# Nanobody variants against a Lacipirellulaceae DNA primase

Our target is a DNA primase from Lacipirellulaceae: MMYYGDNRRLDPIDFKALKAQISIIDLLELFEWQAIKARGDEVRGPCPVHGSSSPTSTIFAVSTSKNAWKCRKCEAGGNQLDLAAHYFDIPRDQCVRVAVALCRELGREIPRIEKRS

Our starting nanobody, numbered sequentially along its chain, is: QVQLQESGGGLVQAGGSLRLSCTTSGFTSSIKTISWFRQAPGEEREFVGAIVSLVDWTYYADSVKGRFTISRDNAKNTFYLQMNSLKTEDTAVYYCAAKIRYKPRVYDEGNVNYWGQGTQVTVSS

Folding the sequences together gives this model.
């Protein structure tokens, strides 16, 4: 992007609400990832991104209640939008673009902040 | 029937250009990734580049970066591989490949669902 906006006016995207439209569980289902261990709201298994060499690896950890993940081999972690950007190997500054595309893929609305009168 | 049909191959001199087409038909699921692979005689098939349709993001092997460009024409159900500054090392059969599931590592052919039949590209010195 050579500039972040254009002259057309759009209500700004509500980033907090955008995160709420997409859960980390939604992504794990979209990626067809299955945990091999689960305890409470934490699930673990092979990393869906680097493709762990062992099918019994638990190096990828997810908190489903916090929408958070971490992989020690990738040396990466974050929220569900960070996971999507990492999965598709897209720069983190494009994560809004990825989130919008995921909402469209999942049939979800793109939340925007309405101005008050 | 699901089909991927490559076209546009042929003989070209080194330093020249060629555009390959991959026309898709018969898909009942949306295409998630279109990839290009190539295989020279006696060699393993290697990744050339890909486009992830979700975000229209493109990827290229290091050997072709800056010379090859992938694009699409949704109205024609066609994806293109524009090959510029061709080298004799680019001589190979070129295949387009489709994935109908979201998978990481676009270079990994193990997740390809459908392959085209291939088109020959020959770069002469």
């Amino acid at each position: 992007m050579m500039y972040y906006g254009d002259n057309r006016r759009l209500d700004p995207i509500d980033f907090k609400a955008l995160k709420a439209q997409i859960s980390i569980i939604d992504l794990l289902e979209l990626f067809e990832w299955q945990a091999i261990k689960a305890r409470g709201d934490e699930v673990r298994g092979p990393c869906p991104v680097h493709g762990s060499s062992s099918p019994t690896s638990t190096i990828f950890a997810v908190s489903t209640s916090k929408n958070a993940w971490k992989c020690r081999k990738c040396e990466a972690g974050g929220n569900q939008l960070d996971l999507a950007a990492h999965y598709f190997d897209i720069p983190r500054d494009q994560c809004v673009r990825v989130a919008v595309a995921l909402c469209r893929e999942l049939g979800r609305e793109i939340p925007r902040i309405e101005k008050r009168s | 029937q699901v089909q991927l049909q490559e076209s546009g191959g042929g003989l070209v001199q080194a330093g020249g250009s060629l555009r390959l087409s991959c026309t898709t038909s018969g898909f009942t699921s949306s295409i998630k990734t279109i990839s290009w692979f190539r295989q020279a005689p006696g060699e393993e098939r290697e990744f050339v580049g890909a486009i992830v349709s979700l975000v229209d993001w493109t990827y290229y092997a290091d050997s072709v970066k800056g010379r090859f460009t992938i694009s699409r024409d949704n109205a024609k159900n066609t994806f293109y591989l524009q090959m510029n500054s061709l080298k004799t090392e680019d001589t190979a059969v070129y295949y387009c490949a489709a994935k109908i599931r979201y998978k990481p590592r676009v270079y990994d052919e193990g997740n390809v669902n459908y392959w085209g039949q291939g088109t020959q590209v020959t770069v002469s010195s």

Every structure and outcome here is a model's prediction, plausible but untested by experiment.

## 1. Y59A

Our model suggests that Y59A has essentially no effect on recognition of the target. In the starting design, our first template, Tyr59 of the binder's CDR2 forms a hydrogen bond with the backbone of target Phe88. Alanine makes no lasting contact, but binder Asp56 gains a backbone hydrogen bond to target Arg97, which may offset the loss. With no advantage either way, we keep the template.

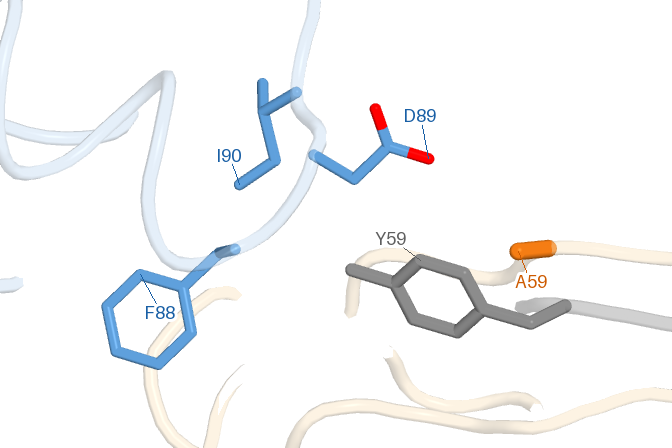
Y59A beside target Phe88, Asp89 and Ile90, with the old side chain in gray, the new one in orange and target residues in blue. Dashes in these pictures mark polar contacts in a single prediction; the discussion ignores those that don't recur across predictions.

## 2. W57E and Y59F

Together, W57E and Y59F appear highly detrimental to predicted binding. In the template, binder Trp57 lies against target Ile90, Pro91, Gln94 and Arg97, whereas this variant cannot be placed reliably on the target. Phenylalanine removes the hydroxyl at position 59, and glutamate brings a charge to a partly nonpolar patch. Since position 59 tolerates alanine, we suspect W57E, though the pair does not isolate it. The template stays.

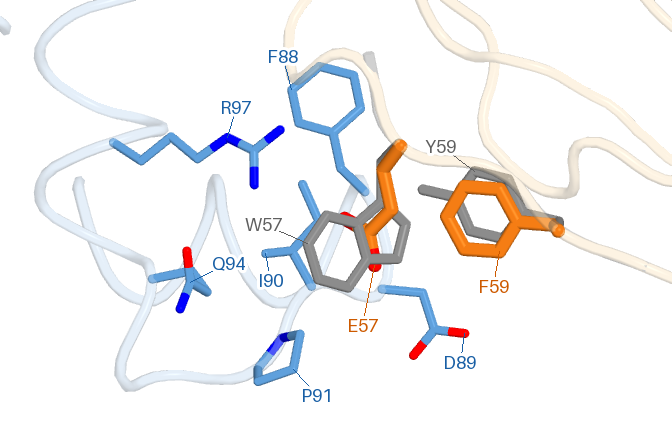
W57E and Y59F, laid onto the template's pose, near target Phe88, Ile90, Pro91, Gln94 and Arg97.

## 3. V55F and Y102V

With V55F and Y102V on the binder, computed affinity falls far below the template's. Binder Val55 normally touches target Ile90 and makes a backbone hydrogen bond to Arg97. Tyr102, in CDR3, rests against target Leu30, Phe88 and Glu105, with a hydrogen bond to Glu105 and a backbone hydrogen bond to Tyr87.

The variant has no convincing docked arrangement. Crowding at 55 or a gap at 102 could each be responsible, and we carry neither substitution forward.

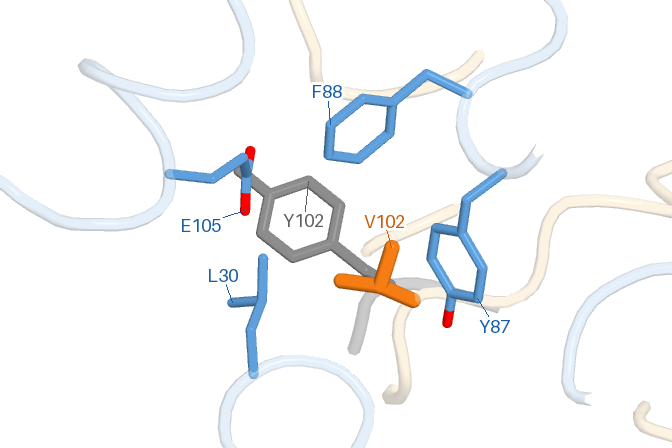
Y102V among target Leu30, Tyr87, Phe88 and Glu105.

## 4. Y59W

The Y59W variant is predicted to bind worse than the template. Tryptophan gives up the hydrogen bond to the target's Phe88 backbone and leans on Asp89 instead. Recall that alanine loses the same bond at no apparent cost. The likelier problem, then, is that the bulky indole fits poorly beside this target loop. We keep tyrosine.

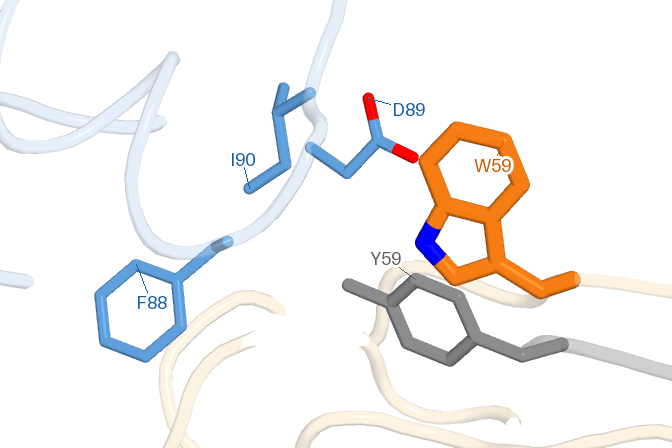
Y59W next to target Phe88, Asp89 and Ile90.

## 5. Y59H and R101N

Our model suggests that Y59H with R101N hinders recognition. Histidine preserves the hydrogen bond to the target's Phe88 backbone and adds contact with Asp89. Over in CDR3, binder Arg101 loses its salt bridge to target Glu32, and the shorter, neutral asparagine finds no stable partner. The missing charge pair is a plausible cause, but we cannot clear histidine. The template is unchanged.

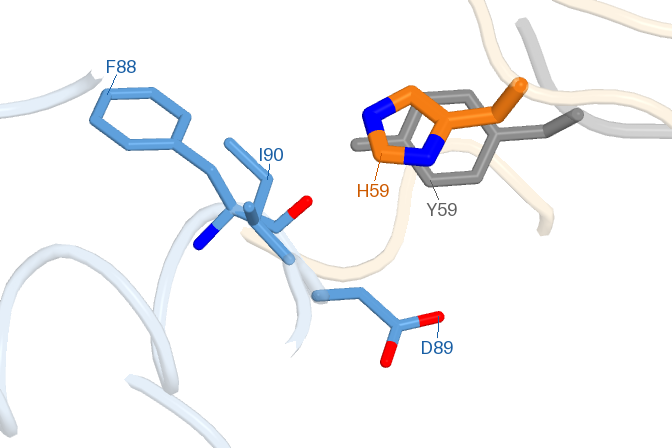
Y59H alongside target Phe88, Asp89 and Ile90.

## 6. V55Y

V55Y appears severely detrimental to modelled binding. Where valine sits against target Ile90 and bonds through its backbone to Arg97, tyrosine leaves us without a trustworthy complex to inspect. This position faces the spot where a target loop meets a helix, and we can infer that a large aromatic ring is too much for the space. Valine stays.

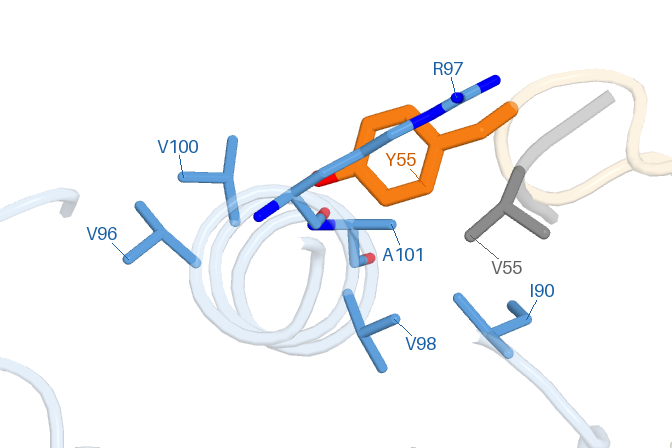
V55Y, superimposed on the template's pose, near target Ile90, Arg97, Val98 and Ala101.

## 7. V52I and Y102N

Put V52I and Y102N on the binder, and expected affinity drops steeply. In the template, binder Val52 and Tyr102 both touch target Phe88; the variant's placement is uncertain. Isoleucine adds only a little bulk, while asparagine can form hydrogen bonds but cannot replace a ring spanning target Leu30, Phe88 and Glu105. Chemistry points toward Y102N, although either substitution could contribute. We set both aside.

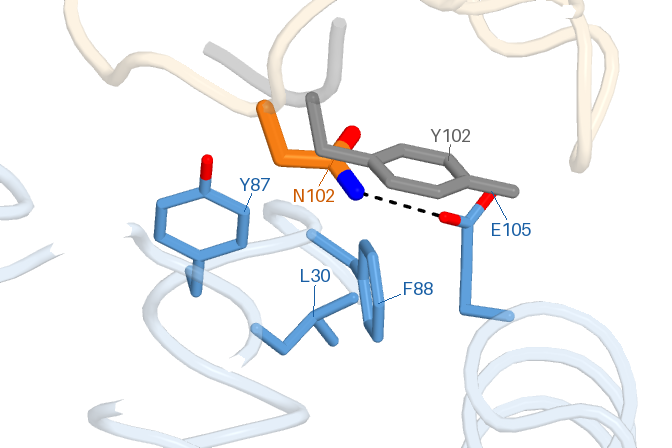
Y102N with target Leu30, Tyr87, Phe88 and Glu105.

## 8. W57G and R101K

For the W57G and R101K variant, predicted binding is far worse, and the model settles on no dependable complex. Lysine retains the positive charge that binder Arg101 offers target Glu32, with a different reach and geometry. Glycine removes the entire side chain covering target Ile90 and Pro91, and may loosen CDR2. That looks like the greater disturbance, but the effects are entangled. We stay with the template.

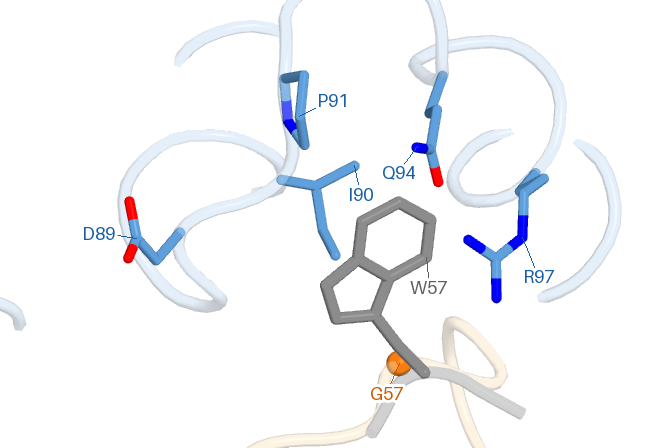
W57G opposite target Asp89, Ile90, Pro91, Gln94 and Arg97.

## 9. Y102V

Our model suggests that Y102V alone greatly hinders recognition. The binder again lacks a reliable position, so this substitution is damaging even without V55F. Valine is hydrophobic, but it is probably too short to bridge target Leu30 and Phe88, and it has no hydroxyl to offer Glu105. The earlier variant carrying asparagine fits the same need for a long aromatic side chain. Tyr102 remains.

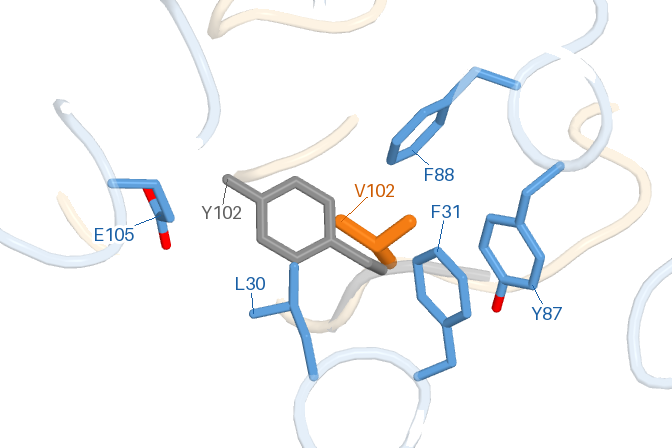
Y102V, placed on the template's pose, among target Leu30, Phe31, Tyr87, Phe88 and Glu105.

## 10. V55I and Y59N

V55I with Y59N appears beneficial to predicted binding. Ile55 keeps valine's contact with target Ile90 and its backbone hydrogen bond to Arg97, and now also nestles against Arg97 and Val98. Asn59 loses tyrosine's hydrogen bond and only grazes target Phe88 and Asp89. Elsewhere, binder Lys32 gains a salt bridge to target Glu105, while binder Trp57 loses contact with Arg97.

Isoleucine's extra carbon plausibly fills space along the target helix without the bulk of a ring, though we can credit only the pair. This variant becomes the template.

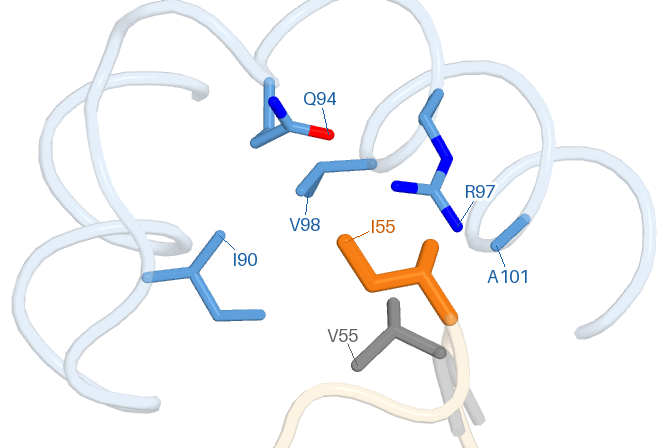
V55I beside target Ile90, Gln94, Arg97, Val98 and Ala101.

## 11. W57I

With W57I on the binder, computed affinity decreases sharply relative to our new template. Tryptophan covers target Ile90, Pro91 and Gln94, but isoleucine reaches only Ile90. Here position 57 changes by itself, and hydrophobic character alone seems insufficient. The broad, flat indole probably matters because it can lie across the loop, including the proline ring. We retain Trp57.

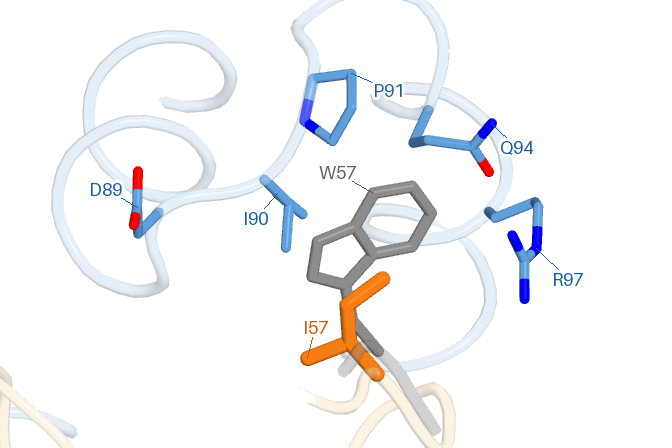
W57I facing target Asp89, Ile90, Pro91, Gln94 and Arg97.

## 12. V52Y and W57F

For the V52Y and W57F variant, we expect much weaker binding. No credible arrangement emerges, so we have only the template's contacts to reason from. Tyrosine may crowd target Phe88 where the small Val52 fits. Phenylalanine keeps position 57 aromatic but may cover less of target Ile90, Pro91 and Gln94. We cannot separate these possibilities, and the template stands.

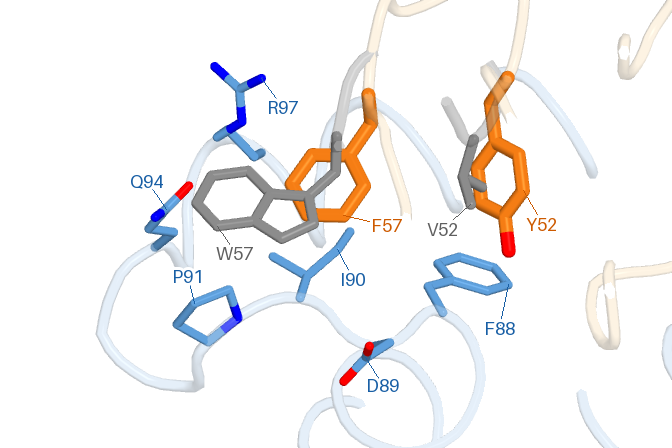
V52Y and W57F near target Phe88, Ile90, Pro91, Gln94 and Arg97.

## 13. I55L and Y102A

Our model suggests that I55L with Y102A strongly hinders recognition, leaving the binder's position unresolved. Alanine strips away the ring that meets target Leu30, Phe88 and Glu105, and given Y102V, that could be explanation enough. Leucine branches differently from isoleucine, but this pair tells us little about its fit against target Ile90, Arg97 and Val98. Neither substitution is kept.

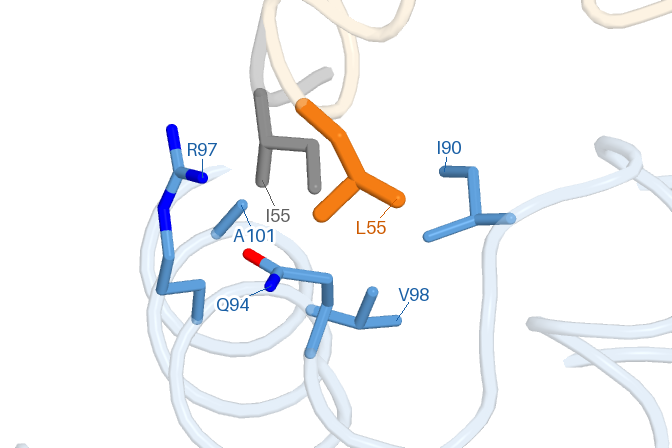
I55L, overlaid on the template's pose, near target Ile90, Gln94, Arg97, Val98 and Ala101.

## 14. W57L and N59Y

W57L with N59Y appears very detrimental to computed binding. Tyr59 recovers its hydrogen bond to the target's Phe88 backbone and presses against that residue. Leu57, however, holds only target Ile90, letting go of Pro91 and Gln94. Further away, binder Leu54 loses contact with target Leu102, and binder Tyr102 loses both its packing and its hydrogen bond with Glu105.

The resemblance to W57I suggests that losing the indole outweighs anything tyrosine restores. We keep the template.

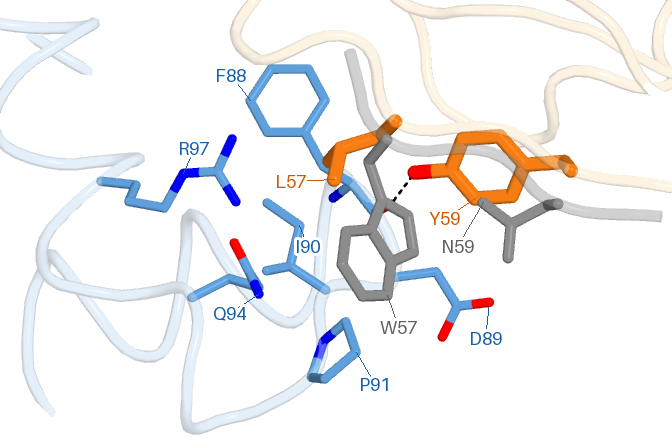
W57L and N59Y along target Phe88, Asp89, Ile90, Pro91, Gln94 and Arg97.

## 15. L54W

With L54W on the binder, predicted affinity increases over the template. Leu54, in CDR2, touches target Phe88, Ala101 and Leu102; tryptophan keeps these partners and extends to Glu105. Its neighbors adjust too. Binder Ile55 gains contact with target Phe88 and Ala101, binder Val52 leaves Phe88, and the backbone hydrogen bond to target Arg97 passes from Ile55 to Asp56.

We infer that this largely nonpolar surface between target helices has room for a wider side chain. The variant becomes our template.

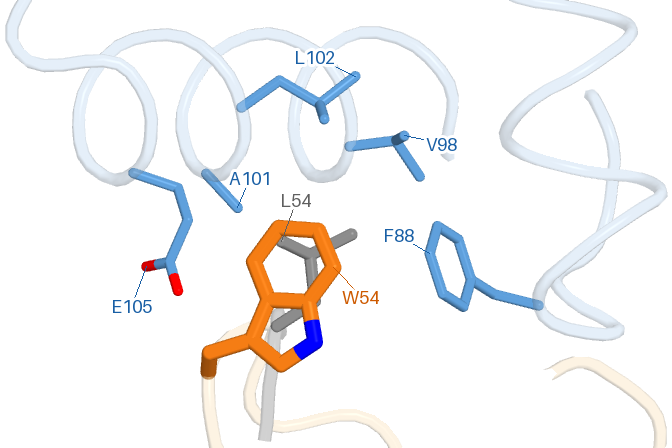
L54W against target Phe88, Val98, Ala101, Leu102 and Glu105.

## 16. N59Y and K103V

The N59Y and K103V variant is predicted to bind better. In the current template, binder Asn59 hydrogen-bonds to the backbone of target Asp89. Tyrosine bonds to the Phe88 backbone instead and rests on Asp89. In CDR3, position 103 only brushes target Tyr87 and Phe88, whether lysine or valine, and binder Lys32 loses its salt bridge to target Glu105.

Tyrosine's added packing may help, but the contacts do not explain any role for valine, and neither substitution is isolated. We carry both forward.

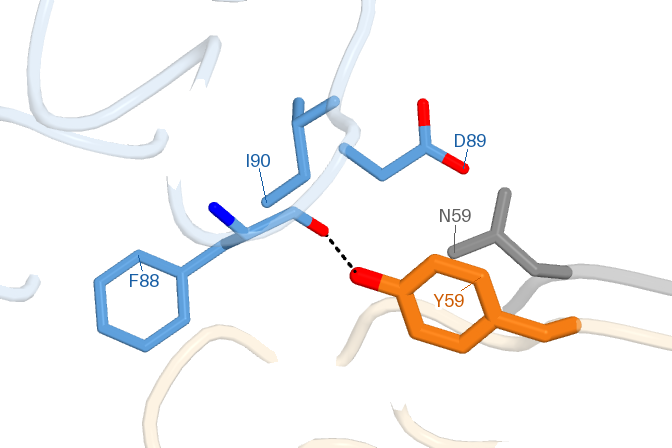
N59Y beside target Phe88, Asp89 and Ile90.

## What this target wants from a binder

The best design of the series is: QVQLQESGGGLVQAGGSLRLSCTTSGFTSSIKTISWFRQAPGEEREFVGAIVSWIDWTYYADSVKGRFTISRDNAKNTFYLQMNSLKTEDTAVYYCAAKIRYVPRVYDEGNVNYWGQGTQVTVSS

It differs from the start by L54W, V55I and K103V, with position 59 back at tyrosine. It is predicted to bind far better than the starting nanobody, and its interface is modelled with confidence.

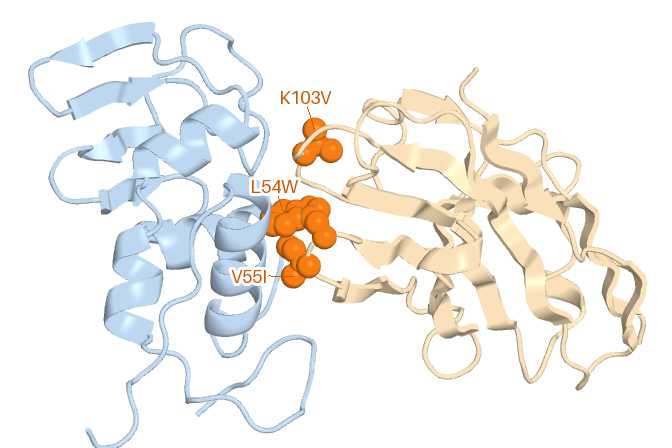
The whole final complex, with the target in pale blue, the binder in pale orange and side chains that differ from the start as orange spheres.

The predictions favor a binder that covers the nonpolar surface around target Phe88 and Ile90 with side chains of particular shapes. The clearest cases are Trp57, spread over the target's Ile90, Pro91, Gln94 and Arg97, and Tyr102, which meets target Leu30 and Phe88 while hydrogen-bonding to Glu105. Position 54 favors tryptophan over leucine against the target helices. Position 55 suits a compact, branched side chain, with isoleucine supported as part of a pair.

Around this core, the favored design keeps binder Arg101 paired with target Glu32, Pro104 against target Tyr87, and hydrogen bonds from the Asp56 backbone to target Arg97 and from Arg105 to the target's Val49 backbone. None of these is tested alone. Position 59 is more forgiving: tyrosine fits and alanine is tolerated, though tryptophan is disfavored.

Above all, the predictions advise against trading the rings at 57 and 102 for smaller aliphatic side chains, and against putting a large ring at 55.